Biochemist: The target is a DUF465 domain-containing protein from Hyphomicrobium: MDNLPDVWQDSYICNLFWRQMMAITAHLAELAEKHRALEERIDQVVARPGSDDIEIRRLKQEKLKLKDEMERLRRETRH

The starting antibody Fv is: VH: QVQLQESGPGLVKPSETLSLTCTVSGFSMSYLEFHWVRQAPGKGLEWLGVISSSGSATYNTPFTSRLTISVDTSKNQFSLKLSSVTAADTAVYYCARSSTSPLDHWGQGTLVTVSS VL: EIVLTQSPDFQSVTPKEKVTITCRASQSIEYLLHWYQQKPDQSPKLLIKRIATLESGIPSRFSGSGSGTDFTLTINSLEAEDAATYYCQQGFDDPYTFGQGTKLEIK

Predicted starting complex, target first:
């Protein structure tokens, strides 16, 4: 048997695409929760008397990295 | 105690420039963002723009040709200049700050009336 | 530009009742939706940030929910002091935008 029937290939490809989309969506939700947790942490550090500029900078840089990854994954789901 | 306070003339003639200053105290301006928001009498809130502590500003689209926001961290101040004003620019002007995206502290607001 | 549409524009409410205000975004703003309270002759005050996180000092009768494009502010047992105008705001993309406001009055 040299090739799978076209019906099997279409069904297989469709199922594989759907599973990949679900995995990306789950990963986006995980990253969004991490991003939210970072925003909560930034709020806490900023609220303390006496600014901790080094920690605020570090947390904002980490948040930016998460946002970049989320944007990359969102572009993948739009195709 | 985090505090923001608007100051400037309350009456401006048409075609002139509206100029306001916001003085901040109780916190370092570093790594924060500073906003101007206005509210015409009886109307809703209108976001005008934002400036970072490093001086990078973004303006709401209708205001890009008339609005300048600037910051002077050595004076704990940021400011607004809105040129060529008309009666439509009569509003209460608020300054506010953010660390992420919510505007967590606001000034008391200052009424600016454009009238001849 | 992201348009936020609140509903209703106005509501007259009996004390102790549950109040629901909605905010609908013209596109997904994820969780970057914040709520403000503005009492007469006062500046706006941040109530709720990121959908559901109460700002310090805000009574627990206030709550928020929603995701993506549809968001809700709830006051579970209205107090007389809650008579105010409420605004939603998105911080997802520039320019930041506010909903048109919802005015609550006491019957």

Structural biologist: Every structure and outcome here is predicted, not measured.

Biochemist: Numbering each chain sequentially, with H: and L: marking the binder's heavy and light chains, the first trial changes L:phenylalanine 92 to tryptophan. This CDR-L3 phenylalanine only grazes target Lys67. Is binding tighter or looser?

Structural biologist: Far tighter, as predicted, making this the running best. L:Trp92 rests against Lys67 and Met70 and makes a backbone hydrogen bond with Lys67. The larger ring probably covers surface that phenylalanine cannot reach.

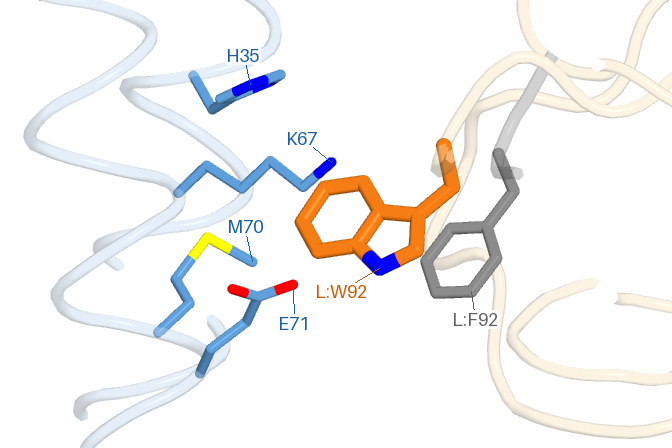
L:phenylalanine 92 (gray) to tryptophan (orange), with target His35, Lys67, Met70 and Glu71 in blue. Dashes in these pictures mark polar contacts in a single prediction; only those that persist from model to model count as bonds in the text.

Biochemist: In CDR-L2, L:Arg50 forms salt bridges with target Glu39 and Asp43. Does changing L:arginine 50 to histidine improve, impair or maintain binding?

Structural biologist: It is predicted to impair it, so arginine stays. Histidine hydrogen-bonds to Glu39 but makes neither bridge, presumably because it is shorter and mostly uncharged.

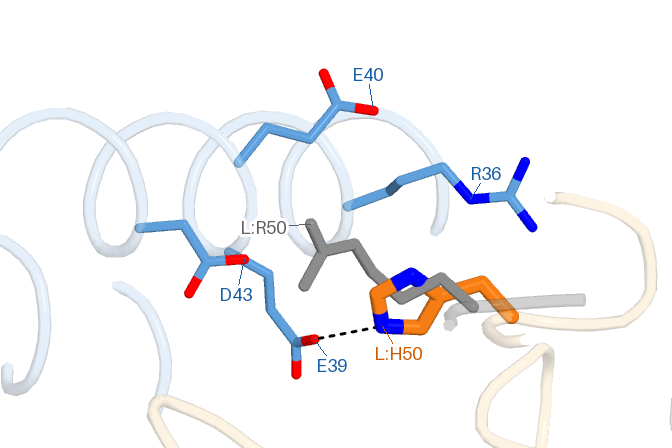
L:arginine 50 to histidine, with target Arg36, Glu39, Glu40 and Asp43.

Biochemist: Suppose we change H:serine 30 to lysine, where CDR-H1 brushes target Asp53. Is binding predicted to drop?

Structural biologist: No, it stays about level, and serine remains. Lysine forms a salt bridge with Asp53, but that may scarcely repay the cost of displacing water from both charges.

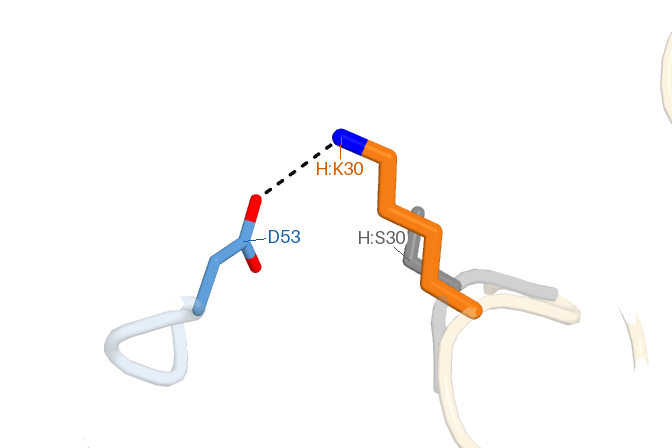
H:serine 30 to lysine, beside target Asp53.

Biochemist: H:Pro102 in CDR-H3 has no lasting contact with the target. Would changing H:proline 102 to lysine help or hurt?

Structural biologist: It helps predicted binding and is carried forward. Lysine pairs with target Asp43, while H:Thr100 gains a hydrogen bond to Glu39. Another positive charge seems to suit this acidic stretch of helix.

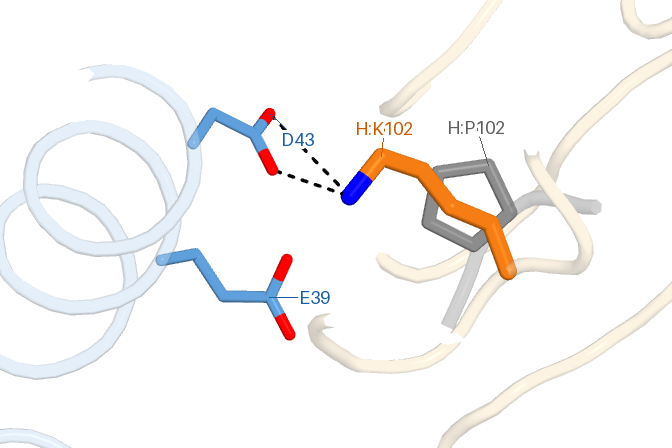
H:proline 102 to lysine, with target Glu39 and Asp43.

Biochemist: I need a binder at least as good as the running best. Does reverting L:tryptophan 92 to phenylalanine, where it lies against target Lys67 and Met70, clear that bar?

Structural biologist: No, it is predicted to fall far short, so tryptophan stays. The Met70 packing and backbone hydrogen bond disappear, and CDR-H3 loses hydrogen bonds too, suggesting that tryptophan steadies the wider interface.

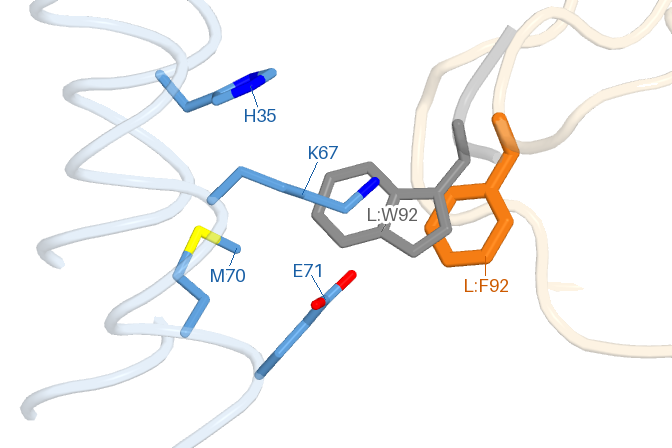
L:tryptophan 92 to phenylalanine, with target His35, Lys67, Met70 and Glu71.

Biochemist: H:Ser98 in CDR-H3 makes no consistent target contact. Does changing H:serine 98 to asparagine give a stronger or weaker binder?

Structural biologist: Neither; it is modelled about on par, and serine stays. Asparagine hardly reaches target Lys60, and H:Ser99 loses its hydrogen bond to Asp43 at no evident cost.

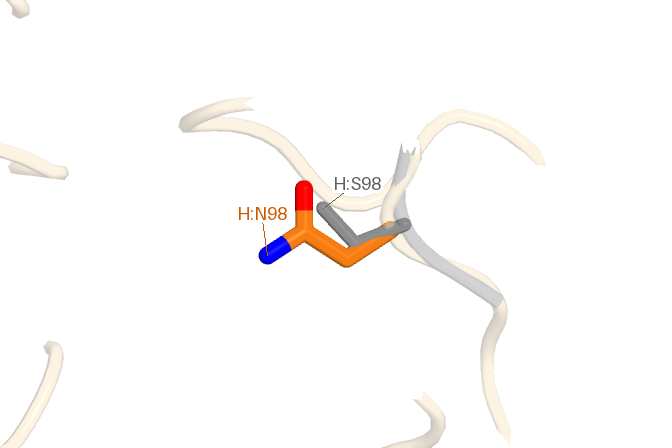
H:serine 98 to asparagine, with no target residue near enough to draw.

Biochemist: Now we change H:serine 99 to leucine and L:glutamate 30 to glutamine. The serine contacts target Asp43, Val46 and Lys60; the CDR-L1 glutamate touches Met70 and pairs with Arg74. Tighter or looser?

Structural biologist: Far looser in the prediction, so neither is kept. Leucine adds contact with Ile42 but lacks the Asp43 hydrogen bond, glutamine gives up the Arg74 bridge, and CDR-H1 loses contacts. Leucine may crowd the interface, though this pair cannot separate the causes.

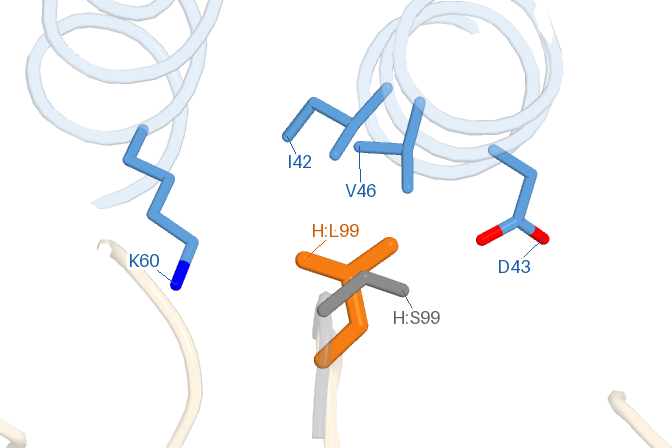
H:serine 99 to leucine, with target Ile42, Asp43, Val46 and Lys60.

Biochemist: L:Tyr31 in CDR-L1 lies along target His35, Arg36 and Glu39, hydrogen-bonding to the first two. What is your estimate for L:tyrosine 31 to tryptophan?

Structural biologist: It is expected to impair binding, so tyrosine remains. Tryptophan keeps only the packing against Arg36. Its bulkier ring may fit poorly along this helix.

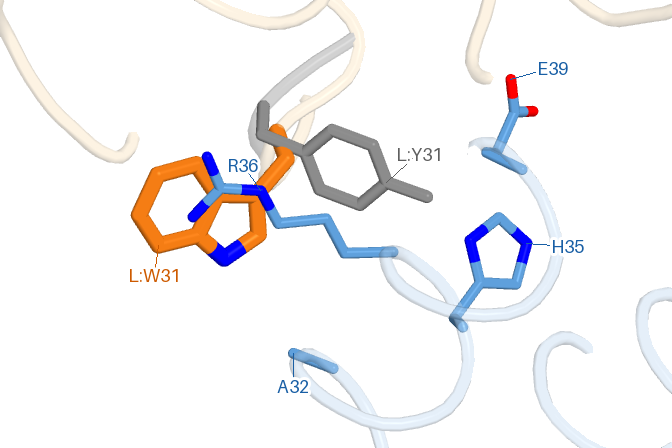
L:tyrosine 31 to tryptophan, with target Ala32, His35, Arg36 and Glu39.

Biochemist: Assume we change H:tyrosine 31 to alanine and L:glutamate 30 to tyrosine. The former rests on target Asp53, Ile56 and Arg57; the latter still meets Met70 and Arg74. Does predicted binding drop?

Structural biologist: No, it rises, and both changes join the running best. H:Ala31 keeps the same partners, suggesting that a ring is unnecessary there. L:Tyr30 retains Met70 but loses the salt bridge, while L:Ser28 gains a backbone hydrogen bond with Arg74 and L:Trp92 bonds to Glu71. Neither change can take sole credit.

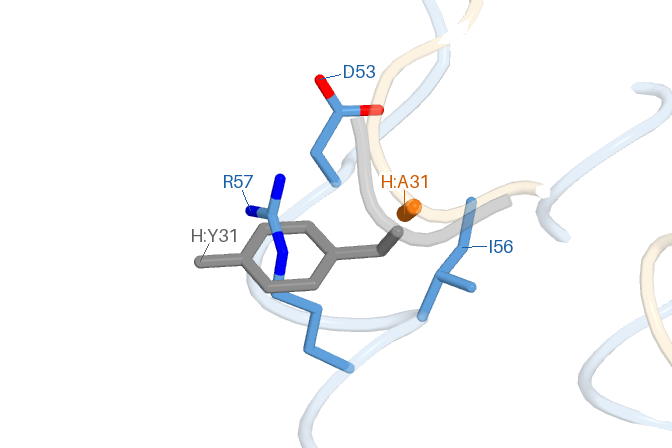
H:tyrosine 31 to alanine, with target Asp53, Ile56 and Arg57.

Biochemist: Against those same target residues, Asp53, Ile56 and Arg57, would changing H:alanine 31 to tryptophan help or hurt?

Structural biologist: It hurts computed binding, so alanine stays. Tryptophan finds no new partners, while H:Ser30 and H:Thr100 lose hydrogen bonds. Its bulk probably nudges the heavy-chain loops out of place.

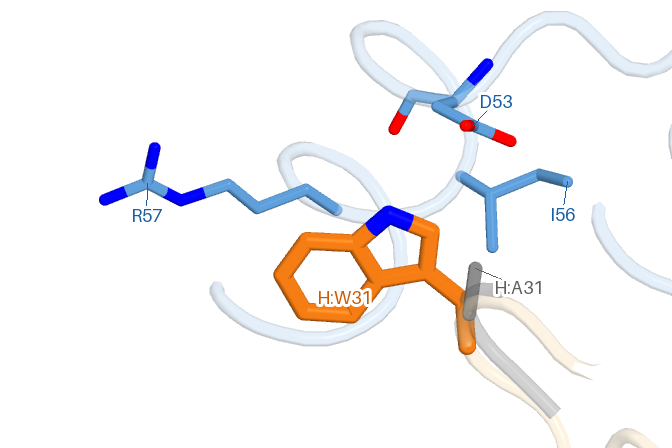
H:alanine 31 to tryptophan, with target Asp53, Ile56 and Arg57.

Biochemist: Take H:serine 30 to glutamate together with L:tyrosine 31 to glutamine. The serine now hydrogen-bonds to target Asp53 and Arg57, the tyrosine to His35 and Arg36. Is this at least as good as the running best?

Structural biologist: Yes, it is predicted to roughly match it, though neither change is adopted. Glutamate bridges to Arg57 but sits near the negative Asp53, so attraction and repulsion may cancel. Glutamine touches only Arg36.

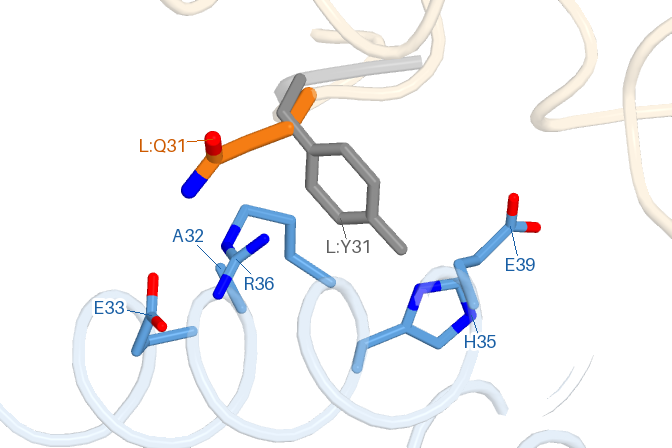
L:tyrosine 31 to glutamine, with target residues including His35, Arg36 and Glu39.

Biochemist: H:Ser99 now touches target Val46 and has a backbone hydrogen bond with Lys60. Is binding stronger or weaker after changing H:serine 99 to alanine?

Structural biologist: Neither, by prediction, and serine stays. Alanine preserves both contacts, so small size seems to matter more than the hydroxyl.

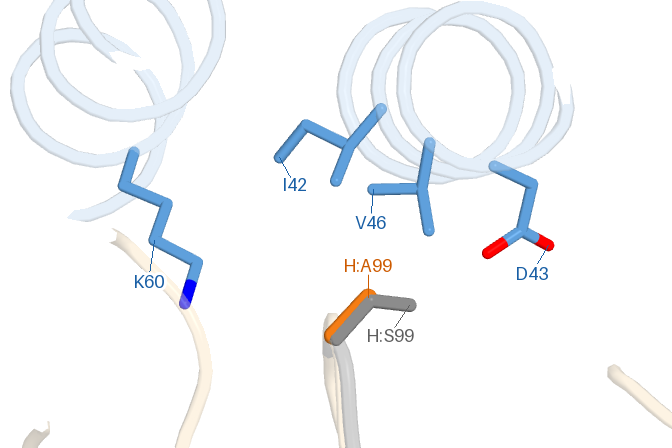
H:serine 99 to alanine, with target Ile42, Asp43, Val46 and Lys60.

Biochemist: H:Leu32 in CDR-H1 also leans on target Val46. Does changing H:leucine 32 to glutamate tighten or loosen binding?

Structural biologist: It loosens modelled binding greatly, so leucine is retained. Glutamate pairs with Lys60 instead, the pose shifts, and H:Ser30 loses hold of Asp53 and Arg57. A salt bridge apparently cannot replace this hydrophobic contact.

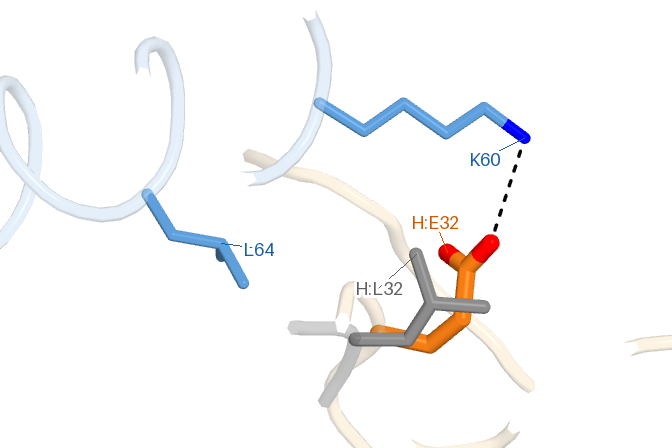
H:leucine 32 to glutamate, with target Lys60 and Leu64 and the earlier binder overlaid on the variant's pose.

Biochemist: L:Tyr30 sits against target Met70. Would changing L:tyrosine 30 to proline improve, impair or maintain binding?

Structural biologist: Impair it, the prediction says, so tyrosine stays. Proline touches both Met70 and Arg74, while L:Arg50 loses contact with Arg36. These contacts offer no clear explanation; proline's constrained backbone may distort CDR-L1.

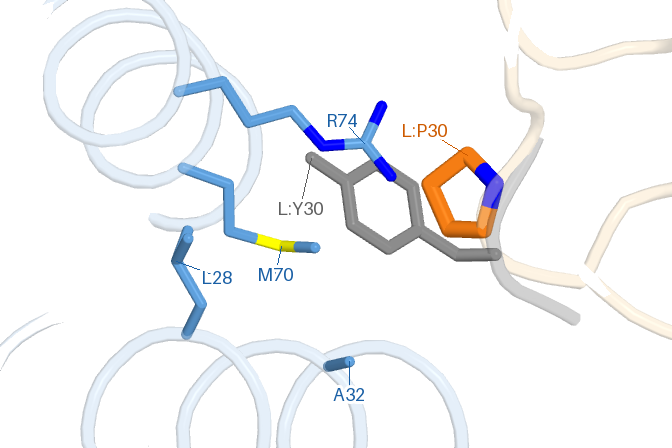
L:tyrosine 30 to proline, with target Leu28, Ala32, Met70 and Arg74.

Biochemist: Suppose we change only L:tyrosine 31 to glutamine, removing the ring that lies along target His35, Arg36 and Glu39. Is binding predicted to fall?

Structural biologist: No, it holds about level, and the running best is unchanged. Glutamine keeps only Arg36 packing, just as tryptophan does. That points to bulk, more than lost hydrogen bonds, as tryptophan's problem.

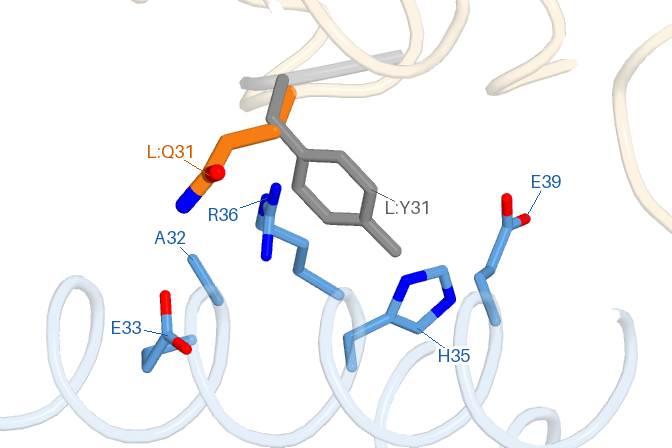
L:tyrosine 31 to glutamine, with target Ala32, Glu33, His35, Arg36 and Glu39.

Biochemist: Given its hydrogen bonds to target Asp53 and Arg57, would changing H:serine 30 to glycine help or hurt?

Structural biologist: Neither, really, in the model, and serine stays. Glycine only skims both residues, so those bonds probably contribute little.

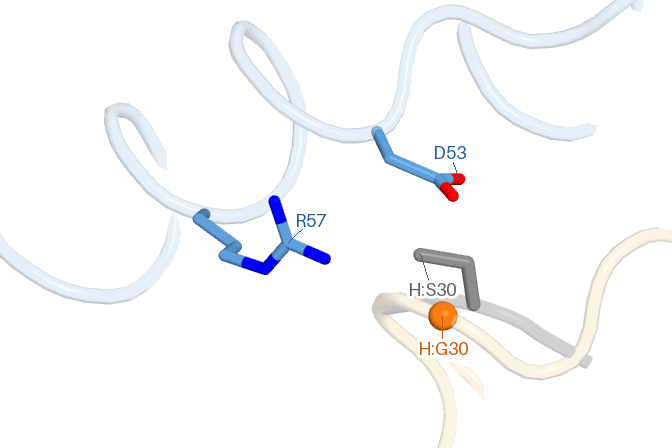
H:serine 30 to glycine, with target Asp53 and Arg57.

Biochemist: Consider H:alanine 31 to glutamine with L:tyrosine 30 to phenylalanine. The alanine meets target Asp53, Ile56 and Arg57, and the tyrosine meets Met70. Does this variant measure up to the running best?

Structural biologist: Yes, predicted binding is about equal, so the running best stands. Glutamine keeps alanine's partners and phenylalanine adds Leu28 and Arg74, while H:Ser30 and H:Thr100 lose hydrogen bonds. Gains and losses may offset each other.

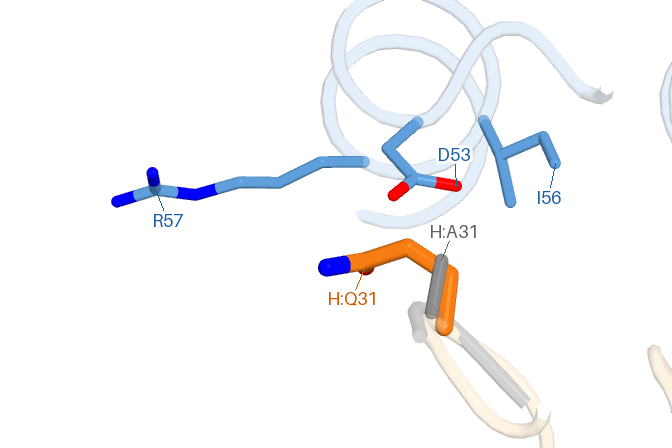
H:alanine 31 to glutamine, with target Asp53, Ile56 and Arg57.

Biochemist: Which design ranks best overall?

Structural biologist: The one carrying H:Ala31, H:Lys102, L:Tyr30 and L:Trp92. It is predicted to bind far better than the start, with a confidently modelled interface: VH: QVQLQESGPGLVKPSETLSLTCTVSGFSMSALEFHWVRQAPGKGLEWLGVISSSGSATYNTPFTSRLTISVDTSKNQFSLKLSSVTAADTAVYYCARSSTSKLDHWGQGTLVTVSS VL: EIVLTQSPDFQSVTPKEKVTITCRASQSIYYLLHWYQQKPDQSPKLLIKRIATLESGIPSRFSGSGSGTDFTLTINSLEAEDAATYYCQQGWDDPYTFGQGTKLEIK

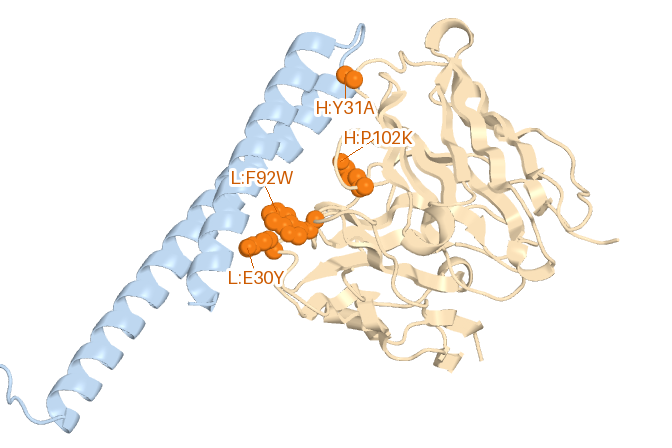
The whole complex, with the target pale blue, the binder pale orange and side chains differing from the start as orange spheres.

Biochemist: What does this target want from a binder?

Structural biologist: The predictions favor hydrophobic anchors, L:Trp92 against target Lys67 and Met70 and H:Leu32 against Val46. They also favor long, positive side chains, L:Arg50 and H:Lys102, facing the acidic patch of Glu39 and Asp43.

Around that core, small residues suit H:99. Alanine or glutamine serves at H:31, and an aromatic ring at L:30, though those preferences come from paired changes. H:30 is tolerant, and L:31 accepts tyrosine or glutamine.

The predictions argue against phenylalanine at L:92, glutamate at H:32, histidine at L:50, proline at L:30, tryptophan at H:31 or L:31, and possibly leucine at H:99. A new salt bridge is no guarantee: its predicted value depends on where it sits and what it replaces.